# Nanobody swaps against a PSP1 C-terminal domain-containing protein

The target was a PSP1 C-terminal domain-containing protein from Planctomycetaceae. Its site combined a largely acidic helical surface with neighbouring strands and loops.

Target sequence: MIALVRYGVIPEVARCEVPESLAIQRGDRVVIQTHRGLVLGTVLDQVKVSPEPGESGPPAPSSTVVRLATADDERGEQDLKSEAAAAFAEWNERIHSWKLDLQLIDLEWTLDRGKQVLYVLNDRGPDCTTLALRAAAAGLGVIEVQPVSSEGVVTLPSGGGGGCGSCGSGH

Starting nanobody: QVQLQESGGGLVQAGGSLRLSCAASGSTVSINSVTWYRQAPGKQREWVATMMSNGRTYYASSVEGRFTLSRDNAKNTVYLQMNSLKPEDTAVYYCNLHKGISNYWGQGTQVTVSS

Predicted starting complex, target first:
Amino acid sequence: MIALVRYGVIPEVARCEVPESLAIQRGDRVVIQTHRGLVLGTVLDQVKVSPEPGESGPPAPSSTVVRLATADDERGEQDLKSEAAAAFAEWNERIHSWKLDLQLIDLEWTLDRGKQVLYVLNDRGPDCTTLALRAAAAGLGVIEVQPVSSEGVVTLPSGGGGGCGSCGSGH
Amino acid sequence: QVQLQESGGGLVQAGGSLRLSCAASGSTVSINSVTWYRQAPGKQREWVATMMSNGRTYYASSVEGRFTLSRDNAKNTVYLQMNSLKPEDTAVYYCNLHKGISNYWGQGTQVTVSS
């Protein structure tokens, strides 16, 4: 069973494997494991994998529904949004001081605080890579820099940068 | 500059308890947000628990009900009380302090749970 789950402040849809022990329905709030880490999302739909002979089904989902969200998860997300809002100006100061031609439009933490996602409006991919590298060198934790266009999140990696989920000299 | 020191690790039998400490030095007396992670050999680093600056605590499902965060502001220290330990809890445990966009890591403390 595969769930379509909407997540993120700049929304994306993840295809998530649903454990057989877990019953979910449209509109449920769930904790999912994604490439970014743990995030809260909303179930949009469920799909059944087609078992057609001689044909591969849809690509295996890269994400998993971990559990139904609790009131604590919802409060945690709100606390993290407050921390992200407080950090916005400081990130802008850093981007400016590093002379990067980027416009920060939003940011968020994963629920497990393993990663901070910085959403930027940028046609020049090298500065996204530079931002991630400078943040790692400054010890500012694991950063994903995510370009955004008028059509939402840009899914292709820019300049070979933002894929370093383990960037950071700390562990 | 802020430095973090983890302590309290060691060898313990399954079902036992340990209390880890994360003490901040060279900093202000207040602890903002603290997160514990762990890493077992050959595995990715795993989130364990977070104490937010407002004092609310959050736990990974694998440890909820067994692990408890607390803090002592006078000592500038956060504690992770680990009860009902299992062999799969064996790992190096790290604390991470967030203050604004800055973050600081400790060097880690080994926890080994034998059967």

All structures and outcomes here were computed rather than measured, and real binding may differ. Numbering is sequential along each chain and follows no antibody scheme.

In the starting model, the binder's CDR2 lay along the target helix bearing D72, G76, D79, L80 and E83. CDR3 reached target E90, W91, R94, W109 and L140, while the framework met the loop at target D112 and R113. Each mutant was compared with the template, meaning the best design up to that point.

## H98E/I101G

H98E/I101G gave a far worse predicted binder and was dropped. In CDR3, H98 had rested against target W109 and R113, and I101 against A87, E90, W91, R94 and L140. The mutant could not be placed reliably. Glycine removed a well-packed side chain and glutamate replaced a ring with a negative charge, so either swap could have been responsible.

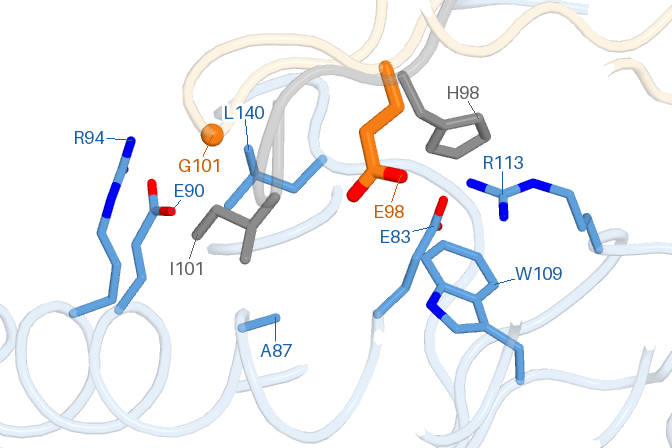
H98E/I101G laid onto the template's pose near target E90, R94, W109 and R113, with old side chains gray, new ones orange and target residues blue. The close-ups each come from a single predicted structure, whose polar contacts are dashed; some don't hold up in repeat predictions, and the text doesn't count them.

## M52H/I101Y

In the modelled complex, M52H/I101Y was an affinity-reducing change, and the template stood. M52 in CDR2 had lain against target D79, L80 and E83. The model found no dependable binding position for the mutant. Histidine may have been too polar beside L80, or tyrosine too large for the space I101 filled.

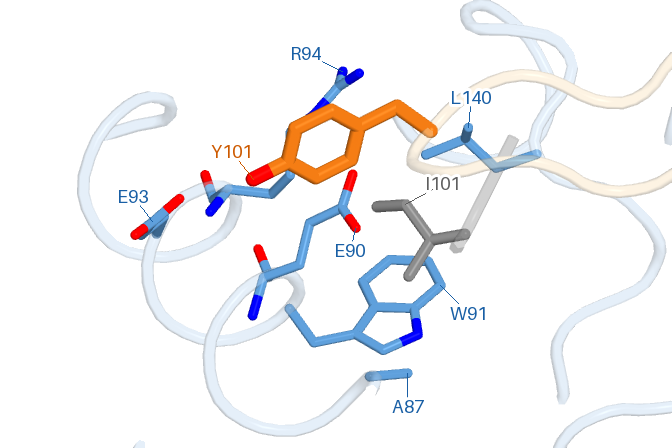
I101Y laid onto the template's pose, with target A87, E90, W91, R94 and L140.

## N103S

The N103S mutant was predicted to bind more strongly and became the template. N103 in CDR3 had hydrogen-bonded to the backbone of target G139 and L140. S103 instead sat against L140 and formed a backbone-to-backbone hydrogen bond with G139, suggesting that a shorter side chain let the loops fit together better. Elsewhere, binder M52 lost touch with target E83, and binder R56 was no longer close to the like-charged target R75.

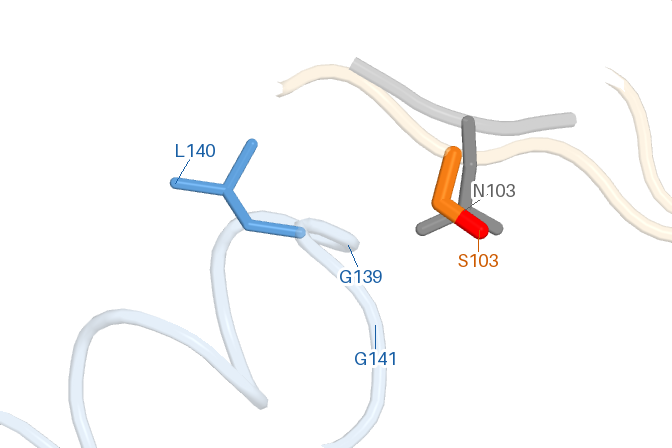
N103S beside target G139, L140 and G141.

## T35V/Y58R

T35V/Y58R made a much poorer binder in the prediction and was not kept. T35 in CDR1 had only grazed target D112 and R113, whereas Y58 in CDR2 had covered D72, R75 and G76 and hydrogen-bonded to D79. The mutant's placement was uncertain. Losing the ring seemed the likelier cause, although valine also removed a hydroxyl.

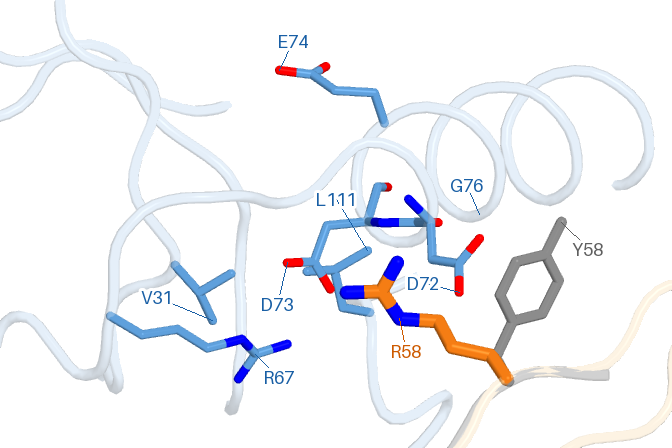
Y58R laid onto the template's pose near target R67, D72, D73, G76 and L111.

## I101G/S102D

I101G/S102D sharply reduced computed affinity, leaving the template unchanged. Binder I101 again gave up the side chain that had met target W91 and L140, while S102, which had brushed G139 and L140, gained a negative charge. No trustworthy complex emerged. Both mutants containing G101 had fared badly, consistent with a need for hydrophobic bulk there, but neither isolated that swap.

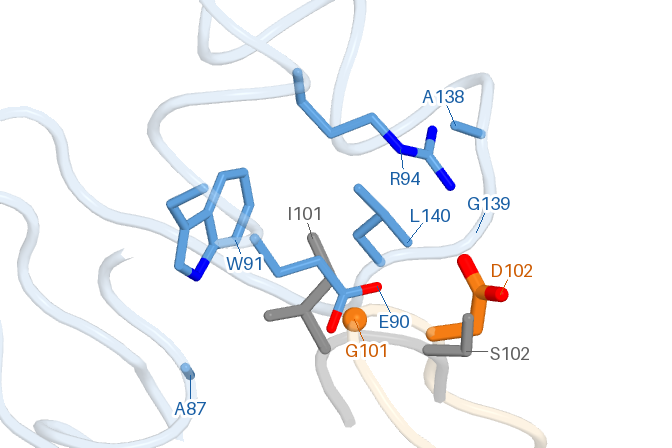
I101G/S102D laid onto the template's pose, with target E90, W91, R94, G139 and L140.

## M52F/G100T

The M52F/G100T mutant was predicted to bind far more strongly and took over as the template. Binder M52 had touched target D79 and L80, and F52 extended that coverage to G76 and E83. In CDR3, G100 had scarcely reached target E90, whereas T100 hydrogen-bonded to it, and the backbone bond from I101 to E90 disappeared.

Binder S33 also gained a hydrogen bond to target E83, while binder Y58 left R75 and D79 to contact and hydrogen-bond with D73. A broad nonpolar ring on the helix and a hydroxyl beside a carboxylate were both plausible benefits, but their shares could not be separated.

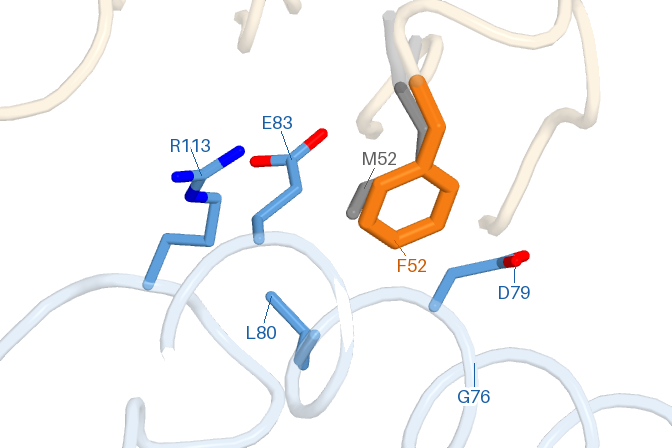
M52F among target G76, D79, L80, E83 and R113.

## T35S/T50I

T35S/T50I yielded a far worse modelled binder and was discarded. Both threonines, in CDR1 and CDR2, had made only glancing contact with target R113. S35 now hydrogen-bonded to it and I50 pressed against it, but binder F52 lost target G76 and E83. The larger isoleucine may have disturbed the fit, though these contact changes did not clearly explain so large a drop.

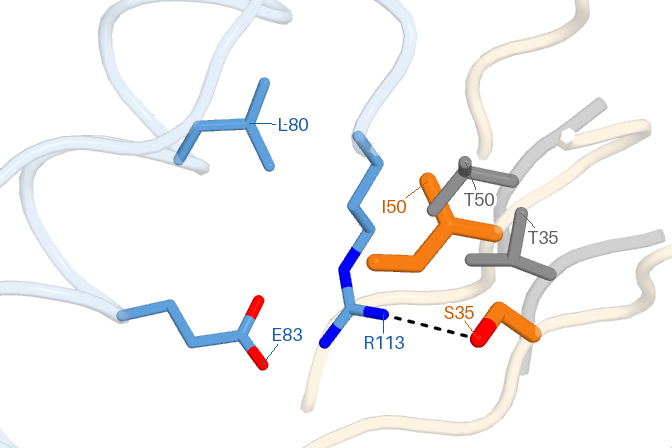
T35S/T50I with target L80, E83 and R113.

## Y58G/S102D

Y58G/S102D was a strongly affinity-reducing change in the model, so the template stayed. Binder Y58 had spanned target D72, D73, G76 and L111, and S102 had lightly touched L140. The mutant had no reliable docking position. Removing the ring probably cost substantial packing, although an aspartate near leucine could also have contributed.

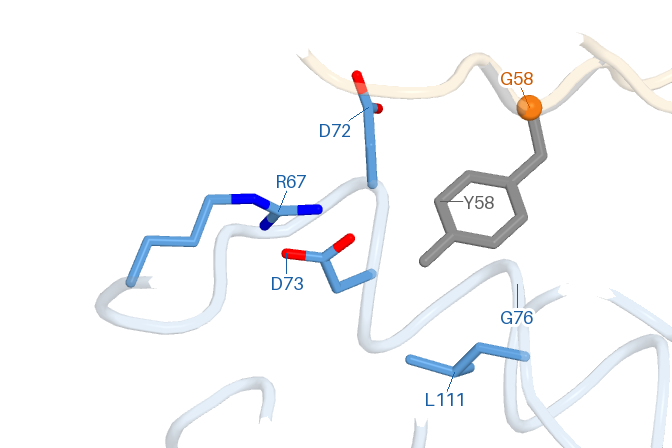
Y58G laid onto the template's pose, with target R67, D72, D73, G76 and L111.

## Y58N

The Y58N mutant was expected to bind far more weakly than the template and was set aside. N58 retained contact with target D72 and the hydrogen bond to D73, but no longer reached G76 or L111. Binder F52 also lost target E83, and binder R56 came close to target R75. The hydrogen bond alone was apparently no substitute for the tyrosine's packing surface.

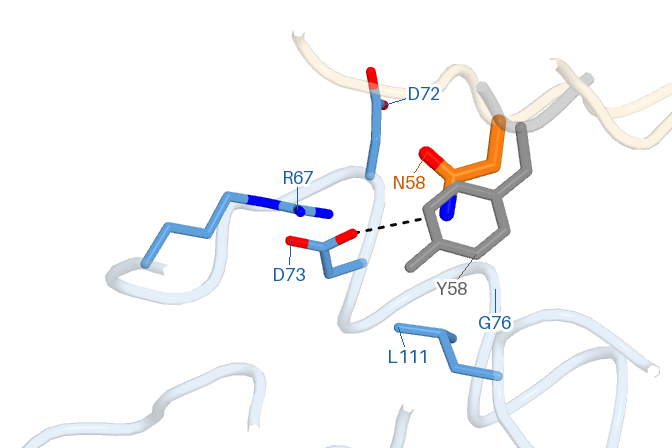
Y58N among target R67, D72, D73, G76 and L111.

## I31T/S53P

I31T/S53P produced a better predicted binder, which became the template. Position 31 in CDR1 had no persistent target contact before or after, and P53 in CDR2 gave up serine's faint touch on target E83. Around target R113, binder T35 gained a hydrogen bond, W47 and T50 gained packing, and S33 lost its hydrogen bond. Binder F52 lost target G76 and E83.

The benefit therefore seemed indirect. Proline may have constrained CDR2, or threonine may have suited position 31 better, but neither was tested alone.

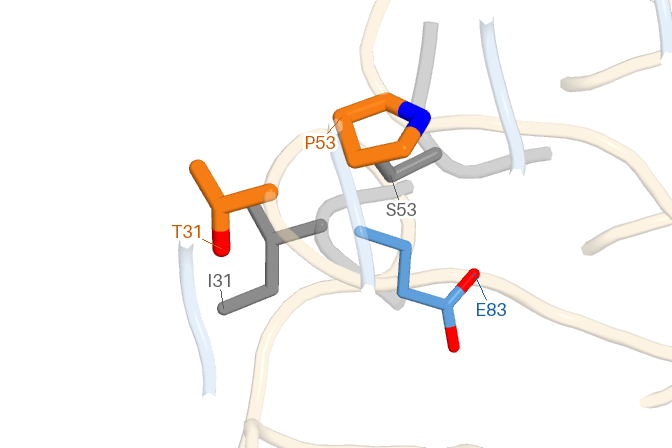
I31T/S53P shown with target E83.

## F52Y/I101Q

F52Y/I101Q greatly lowered predicted affinity and was not carried forward. Binder F52 had rested on target D79 and L80, and I101 on E90, W91, R94 and L140. The model could not settle on a convincing complex. Each swap added a polar group to a nonpolar contact, where burial without a hydrogen-bond partner could have been costly.

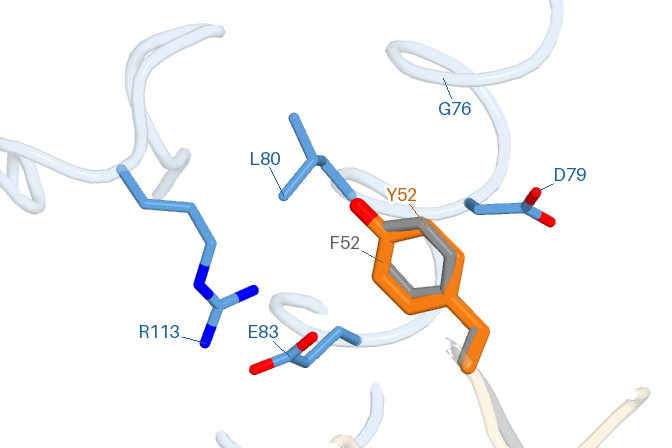
F52Y laid onto the template's pose near target G76, D79, L80, E83 and R113.

## Y58V/H98D

The Y58V/H98D mutant was computed to bind much more weakly, and the template was retained. Valine shortened the binder side chain that had stretched from target D73 to L111, while aspartate replaced the CDR3 ring lying against target W109. The resulting placement was doubtful, and either loss of packing could have accounted for it.

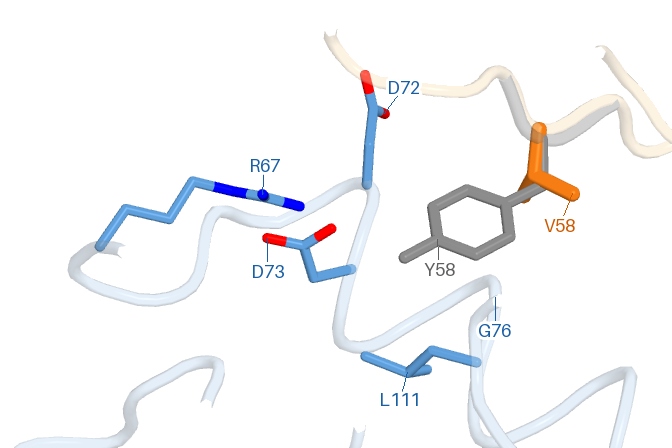
Y58V laid onto the template's pose, with target R67, D72, D73, G76 and L111.

## F52E

F52E gave a far poorer predicted binder and was dropped. The binder's phenyl ring had covered target D79 and L80, and without it no credible binding position was found. Glutamate probably both weakened packing on L80 and repelled the nearby target D79 and E83.

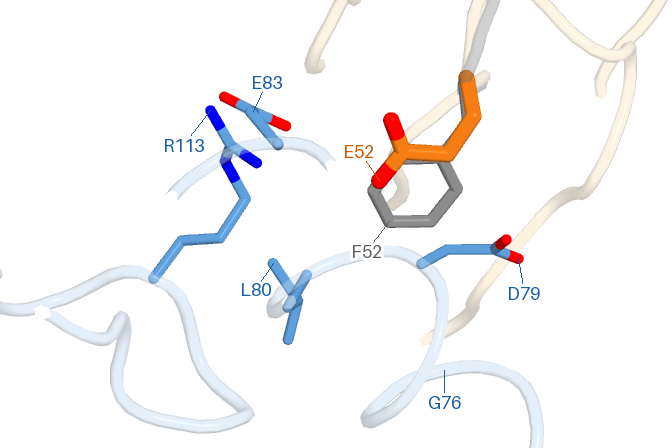
F52E laid onto the template's pose near target G76, D79, L80, E83 and R113.

## Y58L

Y58L was an affinity-reducing change in the computed complex and was not adopted. L58 still met target D72 and L111, but lost G76 and D73, including the hydrogen bond. Binder T35, W47 and T50 let go of target R113. New contacts from binder Y37 to the target D112 backbone, W47 to L38 and F52 to G76 did not compensate. Leucine's retained nonpolar packing may explain why the penalty was milder than asparagine's.

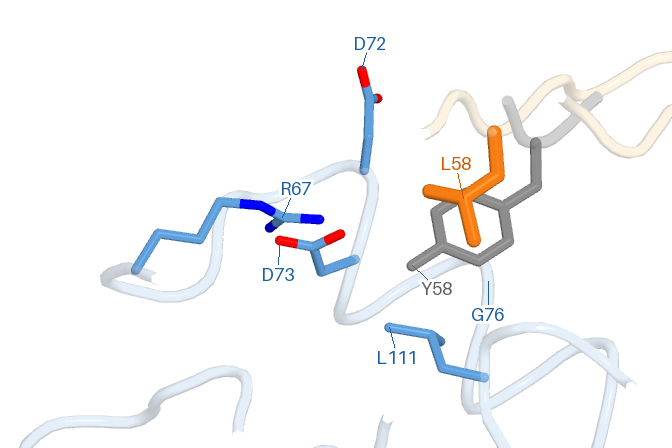
Y58L among target R67, D72, D73, G76 and L111.

## T50Y

The T50Y mutant was predicted to bind far more weakly than the template, which stayed in place. Binder T50 had sat against target R113. Y50 kept that contact, reached D112 and hydrogen-bonded to the L111 backbone, while framework W47 lost R113. The added contacts did not explain the decline, though the large ring may have crowded this loop.

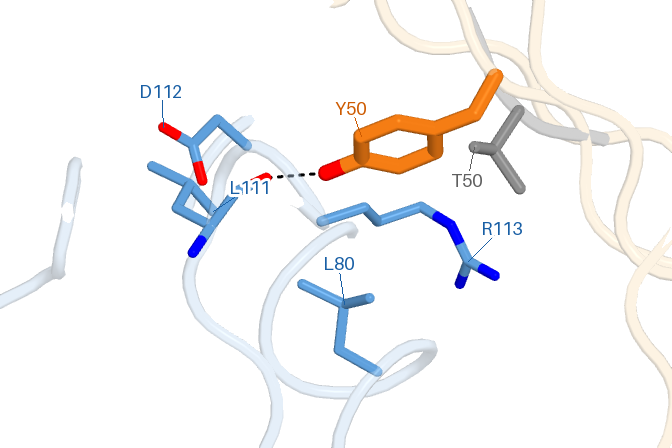
T50Y with target L80, L111, D112 and R113.

## Y58R

Y58R on its own made a far worse modelled binder and was discarded. R58 formed a salt bridge with target D73, touched G76 and L111, and hydrogen-bonded to the L111 backbone. However, it lost D72 and approached the positive target R67. Binder R56 also came against target R75, while I101 regained A87. Like-charge repulsion and loss of the ring plausibly outweighed the salt bridge.

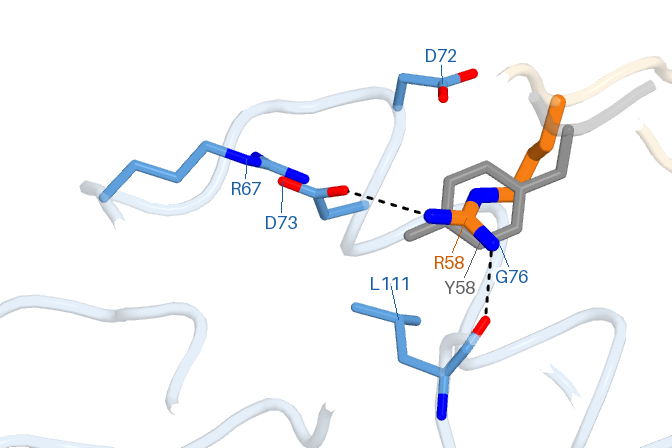
Y58R among target R67, D72, D73, G76 and L111.

## The resulting design

The best design overall combined N103S, M52F/G100T and I31T/S53P. It was predicted to bind far better than the starting nanobody, with a confidently modelled interface.

Final sequence: QVQLQESGGGLVQAGGSLRLSCAASGSTVSTNSVTWYRQAPGKQREWVATMFPNGRTYYASSVEGRFTLSRDNAKNTVYLQMNSLKPEDTAVYYCNLHKTISSYWGQGTQVTVSS

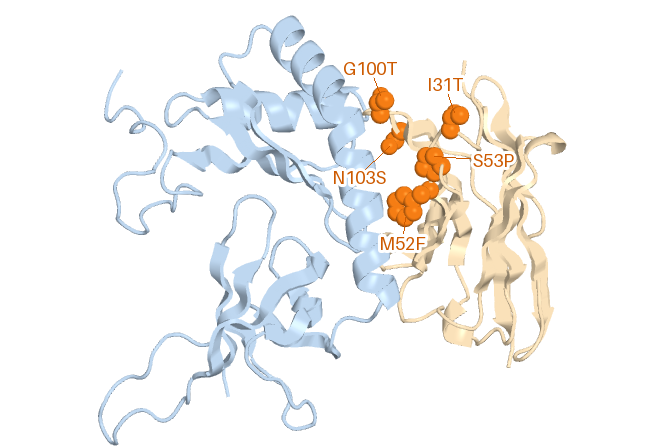
The whole final complex, with the target pale blue, the binder pale orange and side chains that differ from the start as orange spheres.

## What this target wants

The predictions favored aromatic packing from CDR2, with F52 on target D79 and L80 and Y58 across D72, D73, G76 and L111. Tyrosine offered both breadth and a hydrogen bond, and no replacement matched it. In CDR3 they favored a short S103, along with hydrophobic I101 against target W91 and L140 and the H98 ring against W109, although the last two were only ever changed in pairs of swaps.

The favored design met the target's acids with polar partners: S33 for E83, N54 and R56 for D79, and T100 for E90. Around target R113 it kept small threonines at 35 and 50, supported by framework Y37 and W47. It also carried T31 and P53, neither in steady contact with the target.

The predictions argued against an acid at binder position 52, a smaller or positively charged residue at 58, and extra bulk at 50. Paired swaps also cautioned against glycine, glutamine or tyrosine at 101 and acids at 98 or 102. New hydrogen bonds or salt bridges did not by themselves ensure better predicted binding.